Client: What surface does this nanobody cover on its target, a DNA-binding MarR family transcriptional regulator from Deinococcus?

Target: MSFPEAAPLPAATDLHAQPLRFLTAYWGVWQGLSGRANDRLGAHGLDLRSFIALSYVQGQPTSPGELARVLDVPKYEVTRILDRLTALGAITRDSDPANARSRRLDVTPSGRALWHAAVQTVTAVVGPALATLGPRVDPLTADLEHLAALTEDTP

Starting nanobody: QVQLQESGGGLVQAGGSLRLSCAASGNLFFVIYMGWYRQAPGKEREFVASITLSGFARYADSVKGRFTISRDNAKNTVYLQMNSLKPEDTAVYYCAVRQVPPFSPSGRLTYWGQGTQVTVSS

Modelled complex:
Amino acid sequence: MSFPEAAPLPAATDLHAQPLRFLTAYWGVWQGLSGRANDRLGAHGLDLRSFIALSYVQGQPTSPGELARVLDVPKYEVTRILDRLTALGAITRDSDPANARSRRLDVTPSGRALWHAAVQTVTAVVGPALATLGPRVDPLTADLEHLAALTEDTP
Amino acid sequence: QVQLQESGGGLVQAGGSLRLSCAASGNLFFVIYMGWYRQAPGKEREFVASITLSGFARYADSVKGRFTISRDNAKNTVYLQMNSLKPEDTAVYYCAVRQVPPFSPSGRLTYWGQGTQVTVSS
Repeated sequence: MSFPEAAPLPAATDLHAQPLRFLTAYWGVWQGLSGRANDRLGAHGLDLRSFIALSYVQGQPTSPGELARVLDVPKYEVTRILDRLTALGAITRDSDPANARSRRLDVTPSGRALWHAAVQTVTAVVGPALATLGPRVDPLTADLEHLAALTEDTP
Repeated sequence: QVQLQESGGGLVQAGGSLRLSCAASGNLFFVIYMGWYRQAPGKEREFVASITLSGFARYADSVKGRFTISRDNAKNTVYLQMNSLKPEDTAVYYCAVRQVPPFSPSGRLTYWGQGTQVTVSS
């Protein structure tokens, strides 16, 4: 641990000091786990974005605009994702008869089964990594939850 | 989608207490915290309290020491114990669930309950 070892300039010249060290580790974990999850979801005909889309459309309809924001993609890519989920038999798409400006997205029984299988796949990616931390998993998770909550309520 | 059912509102005299409940159901994937907001007539909706899955609670300054948020993870339910109520606590109280999907801050969603009226008379 060499964080406090002398910088002739402000902390910005010490690339191993907090908080940049934390951000680097955080990005690394996210990139590693999400990449492996995305690859393994291919066995279901899914990728990470289509899995998350399926998670969001279960139950109540979700607008294409909300999906574009959730998935961080243009609206034309949302259409491609929904077409893929439809082709897998996971969702149906109809106009909302109660509101002509809304689209209705319903998850089918096979879509719910697909979603459950995908969750098991993602868990199988994440679980072994967490196991290496043993009893440190729960307090680490709680600390990350605390940080996430604090950063959302900025005045 | 997430569905929220609030209960426990009503009319109470100043100095009294109420306990609000909010049961969450549906897709609880990506939930980071649940909480309570309130809205008085003609005013903007304001934060009251929130609690993470691990139990980290936050409060608005105006309610600290009087209100306590808690949760029952097995029931996906949060509670707001409101003590020493004042007329200025009169508002519609809304349960909220915050989802944080992994790709973008603009993708974060808040789901709201329909609200429960709390009226504090002097």

Consultant: A mostly helical face, including a hydrophobic patch around target Ile52 and Tyr56 and an acidic stretch near the C-terminus. All structures and outcomes here are computed, not measured. Numbering is sequential along each chain.

Client: What should I expect from phenylalanine 103 to leucine, in CDR3?

Consultant: Likely impaired binding relative to the start, which remains the parent. The ring lies against target Leu48, Arg49, Ile52 and Leu71. Leucine reaches Trp30 but keeps only Arg49 from that set, perhaps underfilling the patch.

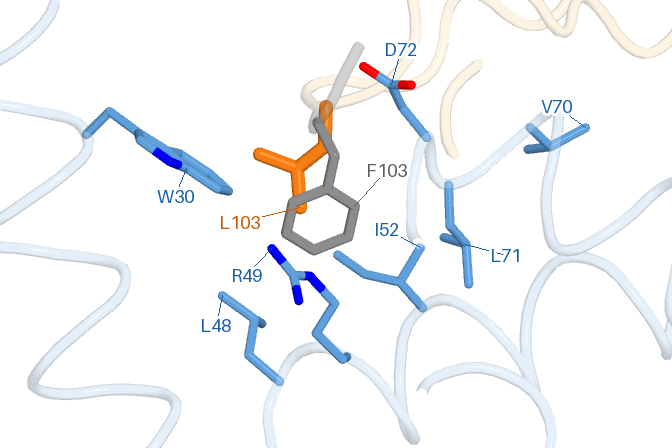
Phenylalanine 103 to leucine near target Arg49 and Ile52, with the old side chain gray, the new orange and target residues blue. Each close-up shows one of several predicted models, with close polar atoms joined by dashes; the text counts only contacts that most of the models share.

Client: What happens with serine 54 to threonine, arginine 98 to alanine and serine 106 to asparagine?

Consultant: Predicted binding falls sharply, with no reliable placement. CDR2's Ser54 hydrogen-bonds to target Glu145; in CDR3, Arg98 pairs with Glu152 and Ser106 grazes Arg69. Losing the charge pair may hurt, but the edits are inseparable.

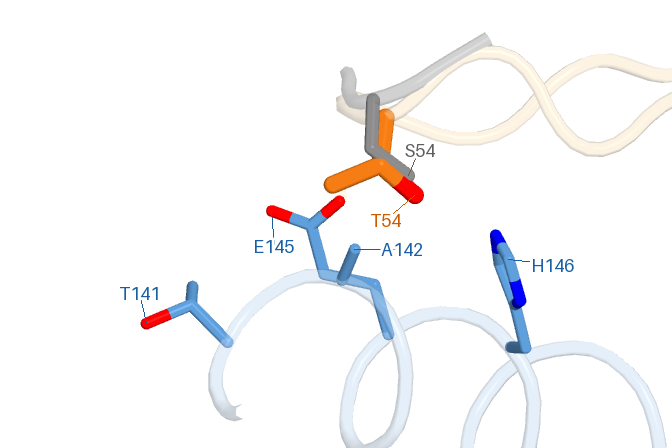
Serine 54 to threonine, overlaid on the parent's pose, near target Glu145.

Client: And if I apply arginine 58 to histidine, in CDR2?

Consultant: Expect weaker binding. Arginine hydrogen-bonds to the target's Ala149 backbone and pairs with Asp153. Histidine, shorter and mostly neutral, only brushes His146 and Leu150.

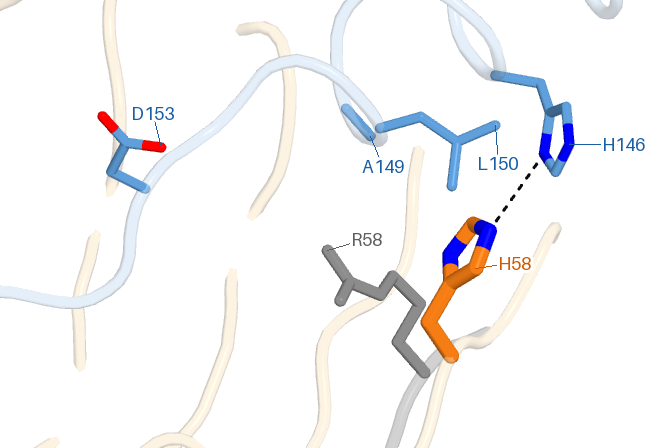
Arginine 58 to histidine near target Ala149 and Asp153.

Client: How do threonine 52 to methionine, serine 54 to arginine and arginine 58 to alanine compare?

Consultant: Likely far worse, and the pose becomes uncertain. These CDR2 residues line the target helix from Ala142 to Leu150. Added bulk beside Glu145 and the loss of binder Arg58's bonds could both contribute.

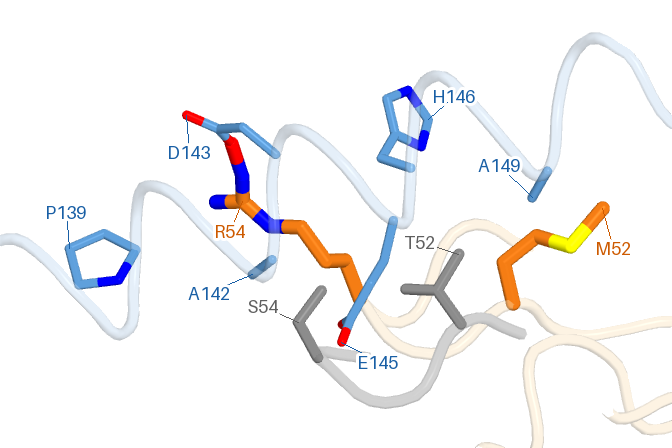
Serine 54 to arginine and threonine 52 to methionine near target Glu145 and His146.

Client: Suppose I introduce leucine 53 to glutamine, serine 54 to proline and phenylalanine 103 to arginine.

Consultant: Computed binding drops steeply, without a dependable pose. CDR2's Leu53 hardly meets the target, but proline cannot donate Ser54's hydrogen bonds to target Glu145, and arginine brings positive charge beside target Arg49. Either could be costly.

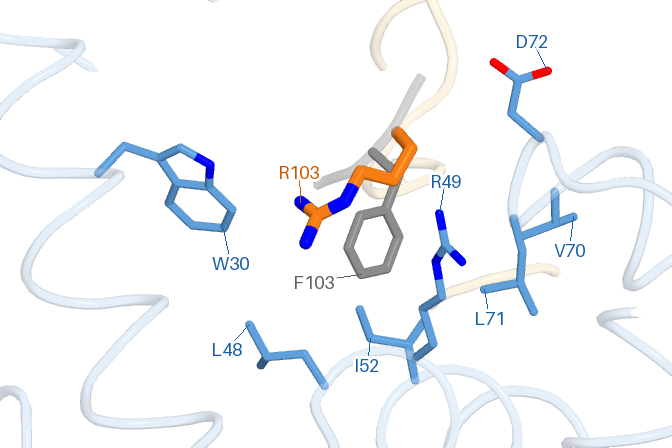
Phenylalanine 103 to arginine near target Leu48, Arg49 and Ile52.

Client: What about phenylalanine 29 to proline, in CDR1, with phenylalanine 103 to leucine?

Consultant: Expect stronger binding; this becomes the parent. Phe29 only skims target Ser55, whereas proline nestles against Ser55 and Tyr56, and the neighboring loop gains contacts with target Gln58 and Gln60. Binder Leu103 meets Trp30, Arg49 and Ile52. Since leucine alone fares worse, proline probably drives the gain, perhaps by shaping CDR1.

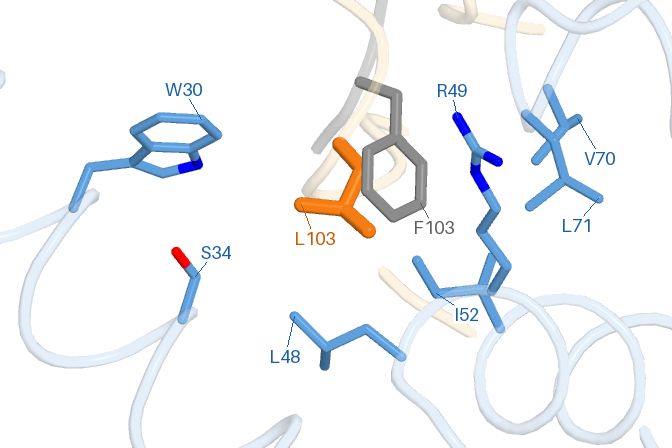
Phenylalanine 103 to leucine near target Trp30, Arg49 and Ile52.

Client: How do arginine 108 to serine and tyrosine 111 to asparagine fare, in CDR3?

Consultant: Binding is likely much impaired. Serine hydrogen-bonds to target Glu152 but gives up arginine's salt bridge there and its bond to the Ala148 backbone. Asparagine largely loses tyrosine's contact with target Gln60 and Pro61.

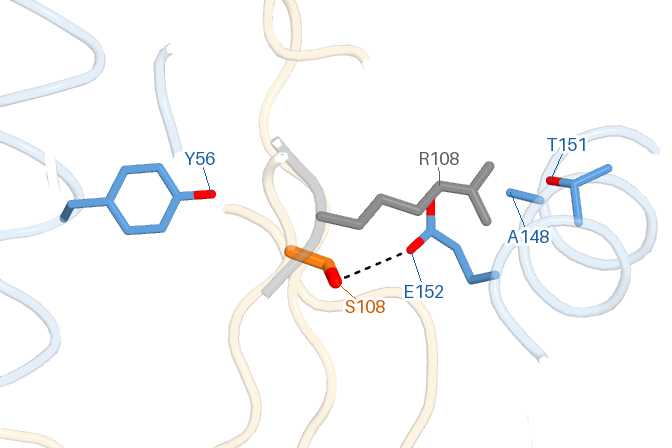
Arginine 108 to serine near target Ala148 and Glu152.

Client: What does leucine 28 to alanine do, in CDR1?

Consultant: Predicted binding stays put, and the parent stands. Leucine's contact with target Gln60 fades, but the binder's N-terminus settles against Gly59 and Gln60, possibly compensating.

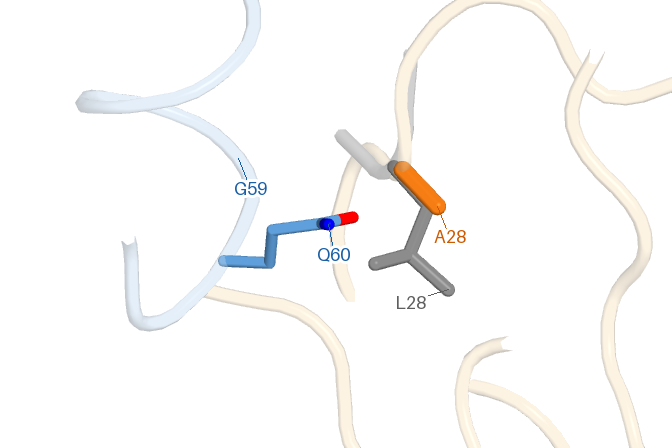
Leucine 28 to alanine near target Gly59 and Gln60.

Client: What would you expect from proline 101 to arginine, in CDR3?

Consultant: Probably stronger binding, so it carries forward. Proline rests on target Tyr56 and Val70; arginine hydrogen-bonds to the backbone of Arg69 and Val70, where carbonyls suit its long donor side chain. Binder Val100 and Ser104 also gain hydrogen bonds to target Tyr56 and Asp72, respectively.

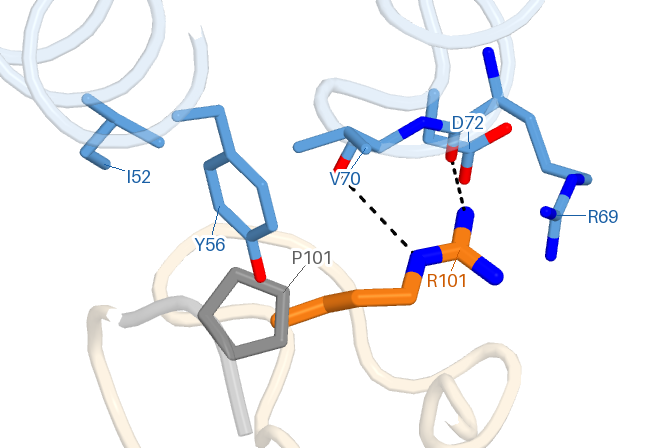
Proline 101 to arginine near target Arg69 and Val70.

Client: Take threonine 52 to valine, leucine 53 to arginine and arginine 98 to lysine.

Consultant: Likely improved, and all three enter the parent. Valine keeps the contact with target Glu145, position 53 stays peripheral, and lysine retains the salt bridge to Glu152 but not Asp153. Framework Tyr37 and Phe47 now reach target Pro155. The contacts single out no edit.

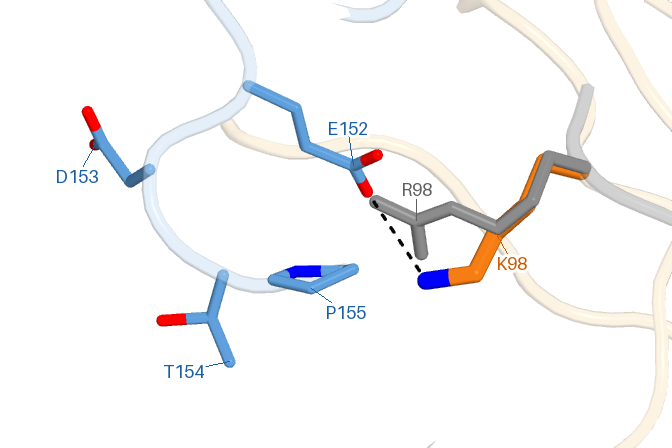
Arginine 98 to lysine near target Glu152 and Asp153.

Client: What happens with valine 52 to tyrosine and leucine 109 to threonine?

Consultant: Modelled binding decreases greatly, and no placement is trustworthy. Tyrosine may crowd target Glu145, while threonine may poorly replace CDR3 leucine's hydrophobic contact with target Tyr56 and Val70.

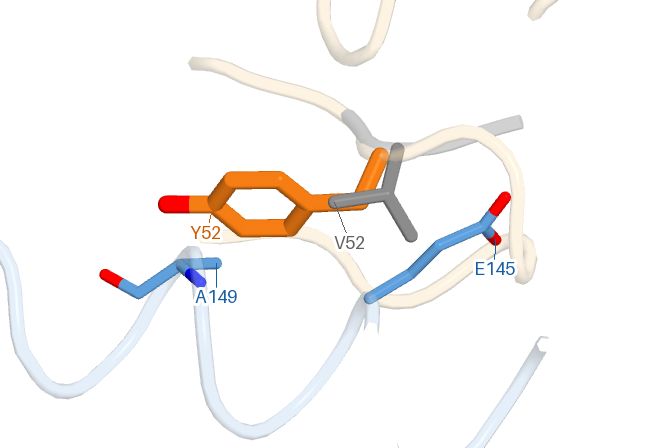
Valine 52 to tyrosine, overlaid on the parent's pose, near target Glu145 and Ala149.

Client: And proline 29 to leucine, leucine 103 to phenylalanine and serine 106 to arginine?

Consultant: Expect much weaker binding. Arginine turns a hydrogen bond with target Asp72 into a salt bridge, and phenylalanine keeps leucine's partners. But Leu29 scarcely reaches target Ser55, and CDR1 loses its hold on Gln58 and Gln60, making proline's removal the suspect.

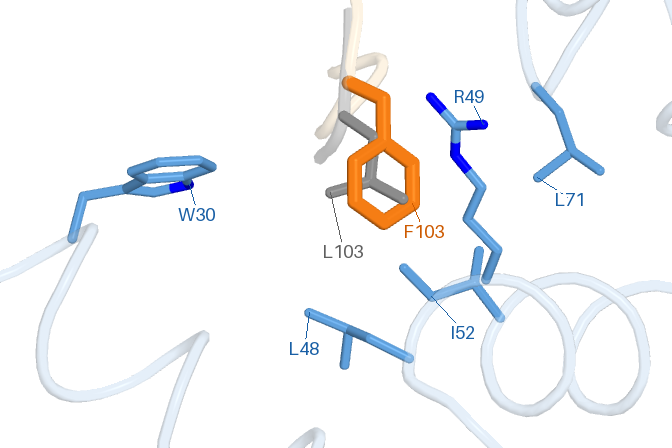
Leucine 103 to phenylalanine near target Leu48, Arg49 and Ile52.

Client: How does tyrosine 111 to serine compare?

Consultant: Likely impaired. The ring covers target Gln60 and Pro61, and serine seems too small to replace it. Framework contacts with target Pro155 also disappear.

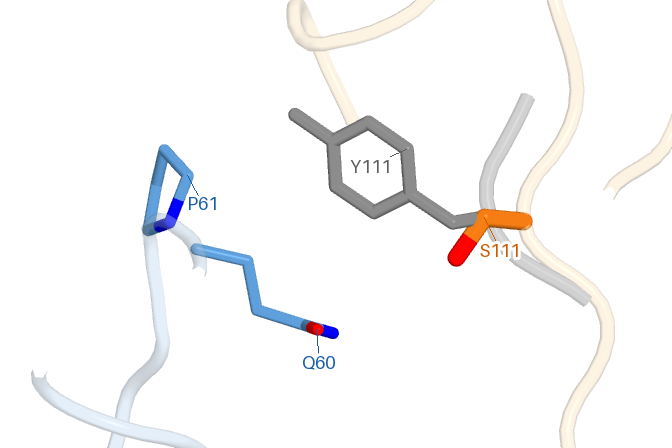
Tyrosine 111 to serine near target Gln60 and Pro61.

Client: Suppose I make tyrosine 33 to valine, phenylalanine 56 to tyrosine and tyrosine 111 to aspartate.

Consultant: Predicted binding falls heavily, and the pose shifts. CDR1's Val33 touches target Ala149 but cannot hydrogen-bond to Glu152. CDR2's new tyrosine keeps target His146, trading Ala149 and Leu150 for Ala142. Aspartate leaves target Gln60 and Pro61 for a salt bridge with Arg69, apparently insufficient compensation.

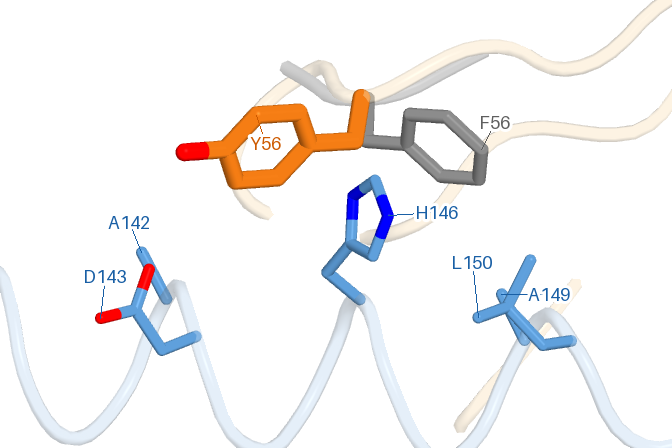
Phenylalanine 56 to tyrosine near target Ala142, His146 and Leu150.

Client: What would you expect from proline 29 to serine?

Consultant: Probably far weaker binding. Serine only grazes target Ser55 and Tyr56, and CDR1 again loses its contacts with Gln58 and Gln60. This lone edit suggests that proline's rigid ring both fits the surface and positions the loop.

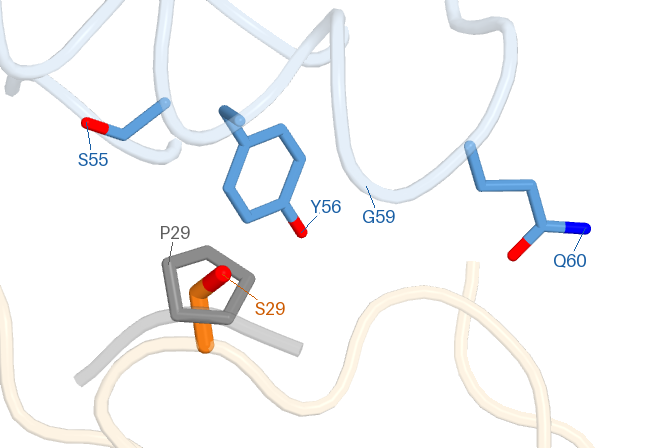
Proline 29 to serine near target Ser55 and Tyr56.

Client: What about proline 29 to leucine, arginine 101 to proline and leucine 103 to phenylalanine?

Consultant: Likely much impaired, with a shifted pose. Phenylalanine keeps the same partners, but Pro101 lacks arginine's hydrogen bond to the target's Arg69 backbone, and CDR1 again lets go of target Gln58 and Gln60.

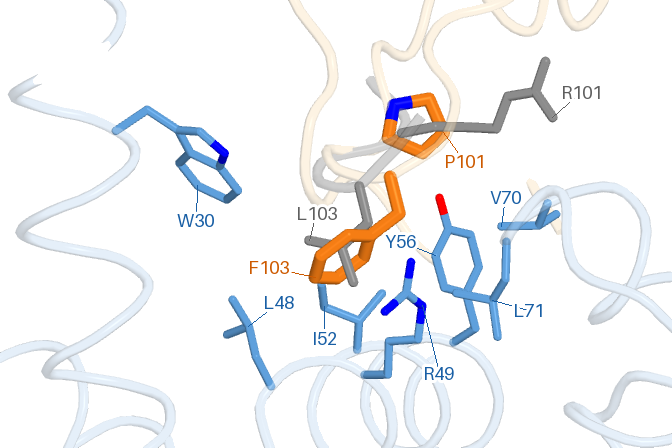
Leucine 103 to phenylalanine and arginine 101 to proline near target Ile52 and Val70.

Client: Which design comes out best, and what does this target want?

Consultant: The parent carrying Pro29, Val52, Arg53, Lys98, Arg101 and Leu103, predicted to bind far better than the start, with a confidently modelled interface.

Final nanobody: QVQLQESGGGLVQAGGSLRLSCAASGNLPFVIYMGWYRQAPGKEREFVASIVRSGFARYADSVKGRFTISRDNAKNTVYLQMNSLKPEDTAVYYCAVKQVRPLSPSGRLTYWGQGTQVTVSS

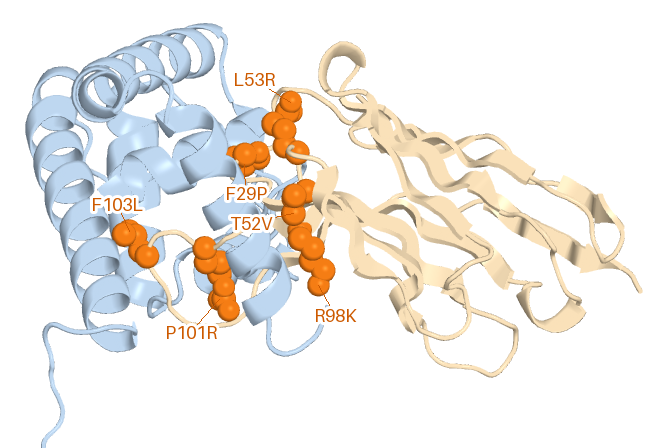
The final complex, target pale blue and binder pale orange, with side chains that differ from the start as orange spheres.

Consultant: The predictions favor proline at binder position 29 against target Ser55 and Tyr56, arginine at 101 for the Arg69 backbone, arginine at 58 for the Ala149 backbone, and tyrosine at 111 over Gln60 and Pro61. Position 28 tolerates trimming.

Less directly, from combined edits, they favor hydrophobic side chains at 103 and 109 for the patch around target Ile52 and Tyr56, positive charges at 98 and 108 and tyrosine at 33 facing Glu152, and compact Val52 and Ser54 beside Glu145. They argue against replacing the binder's Pro29, shrinking 58 or 111, adding bulk at 52 or 54, and giving up hydrophobic contact for a new charge.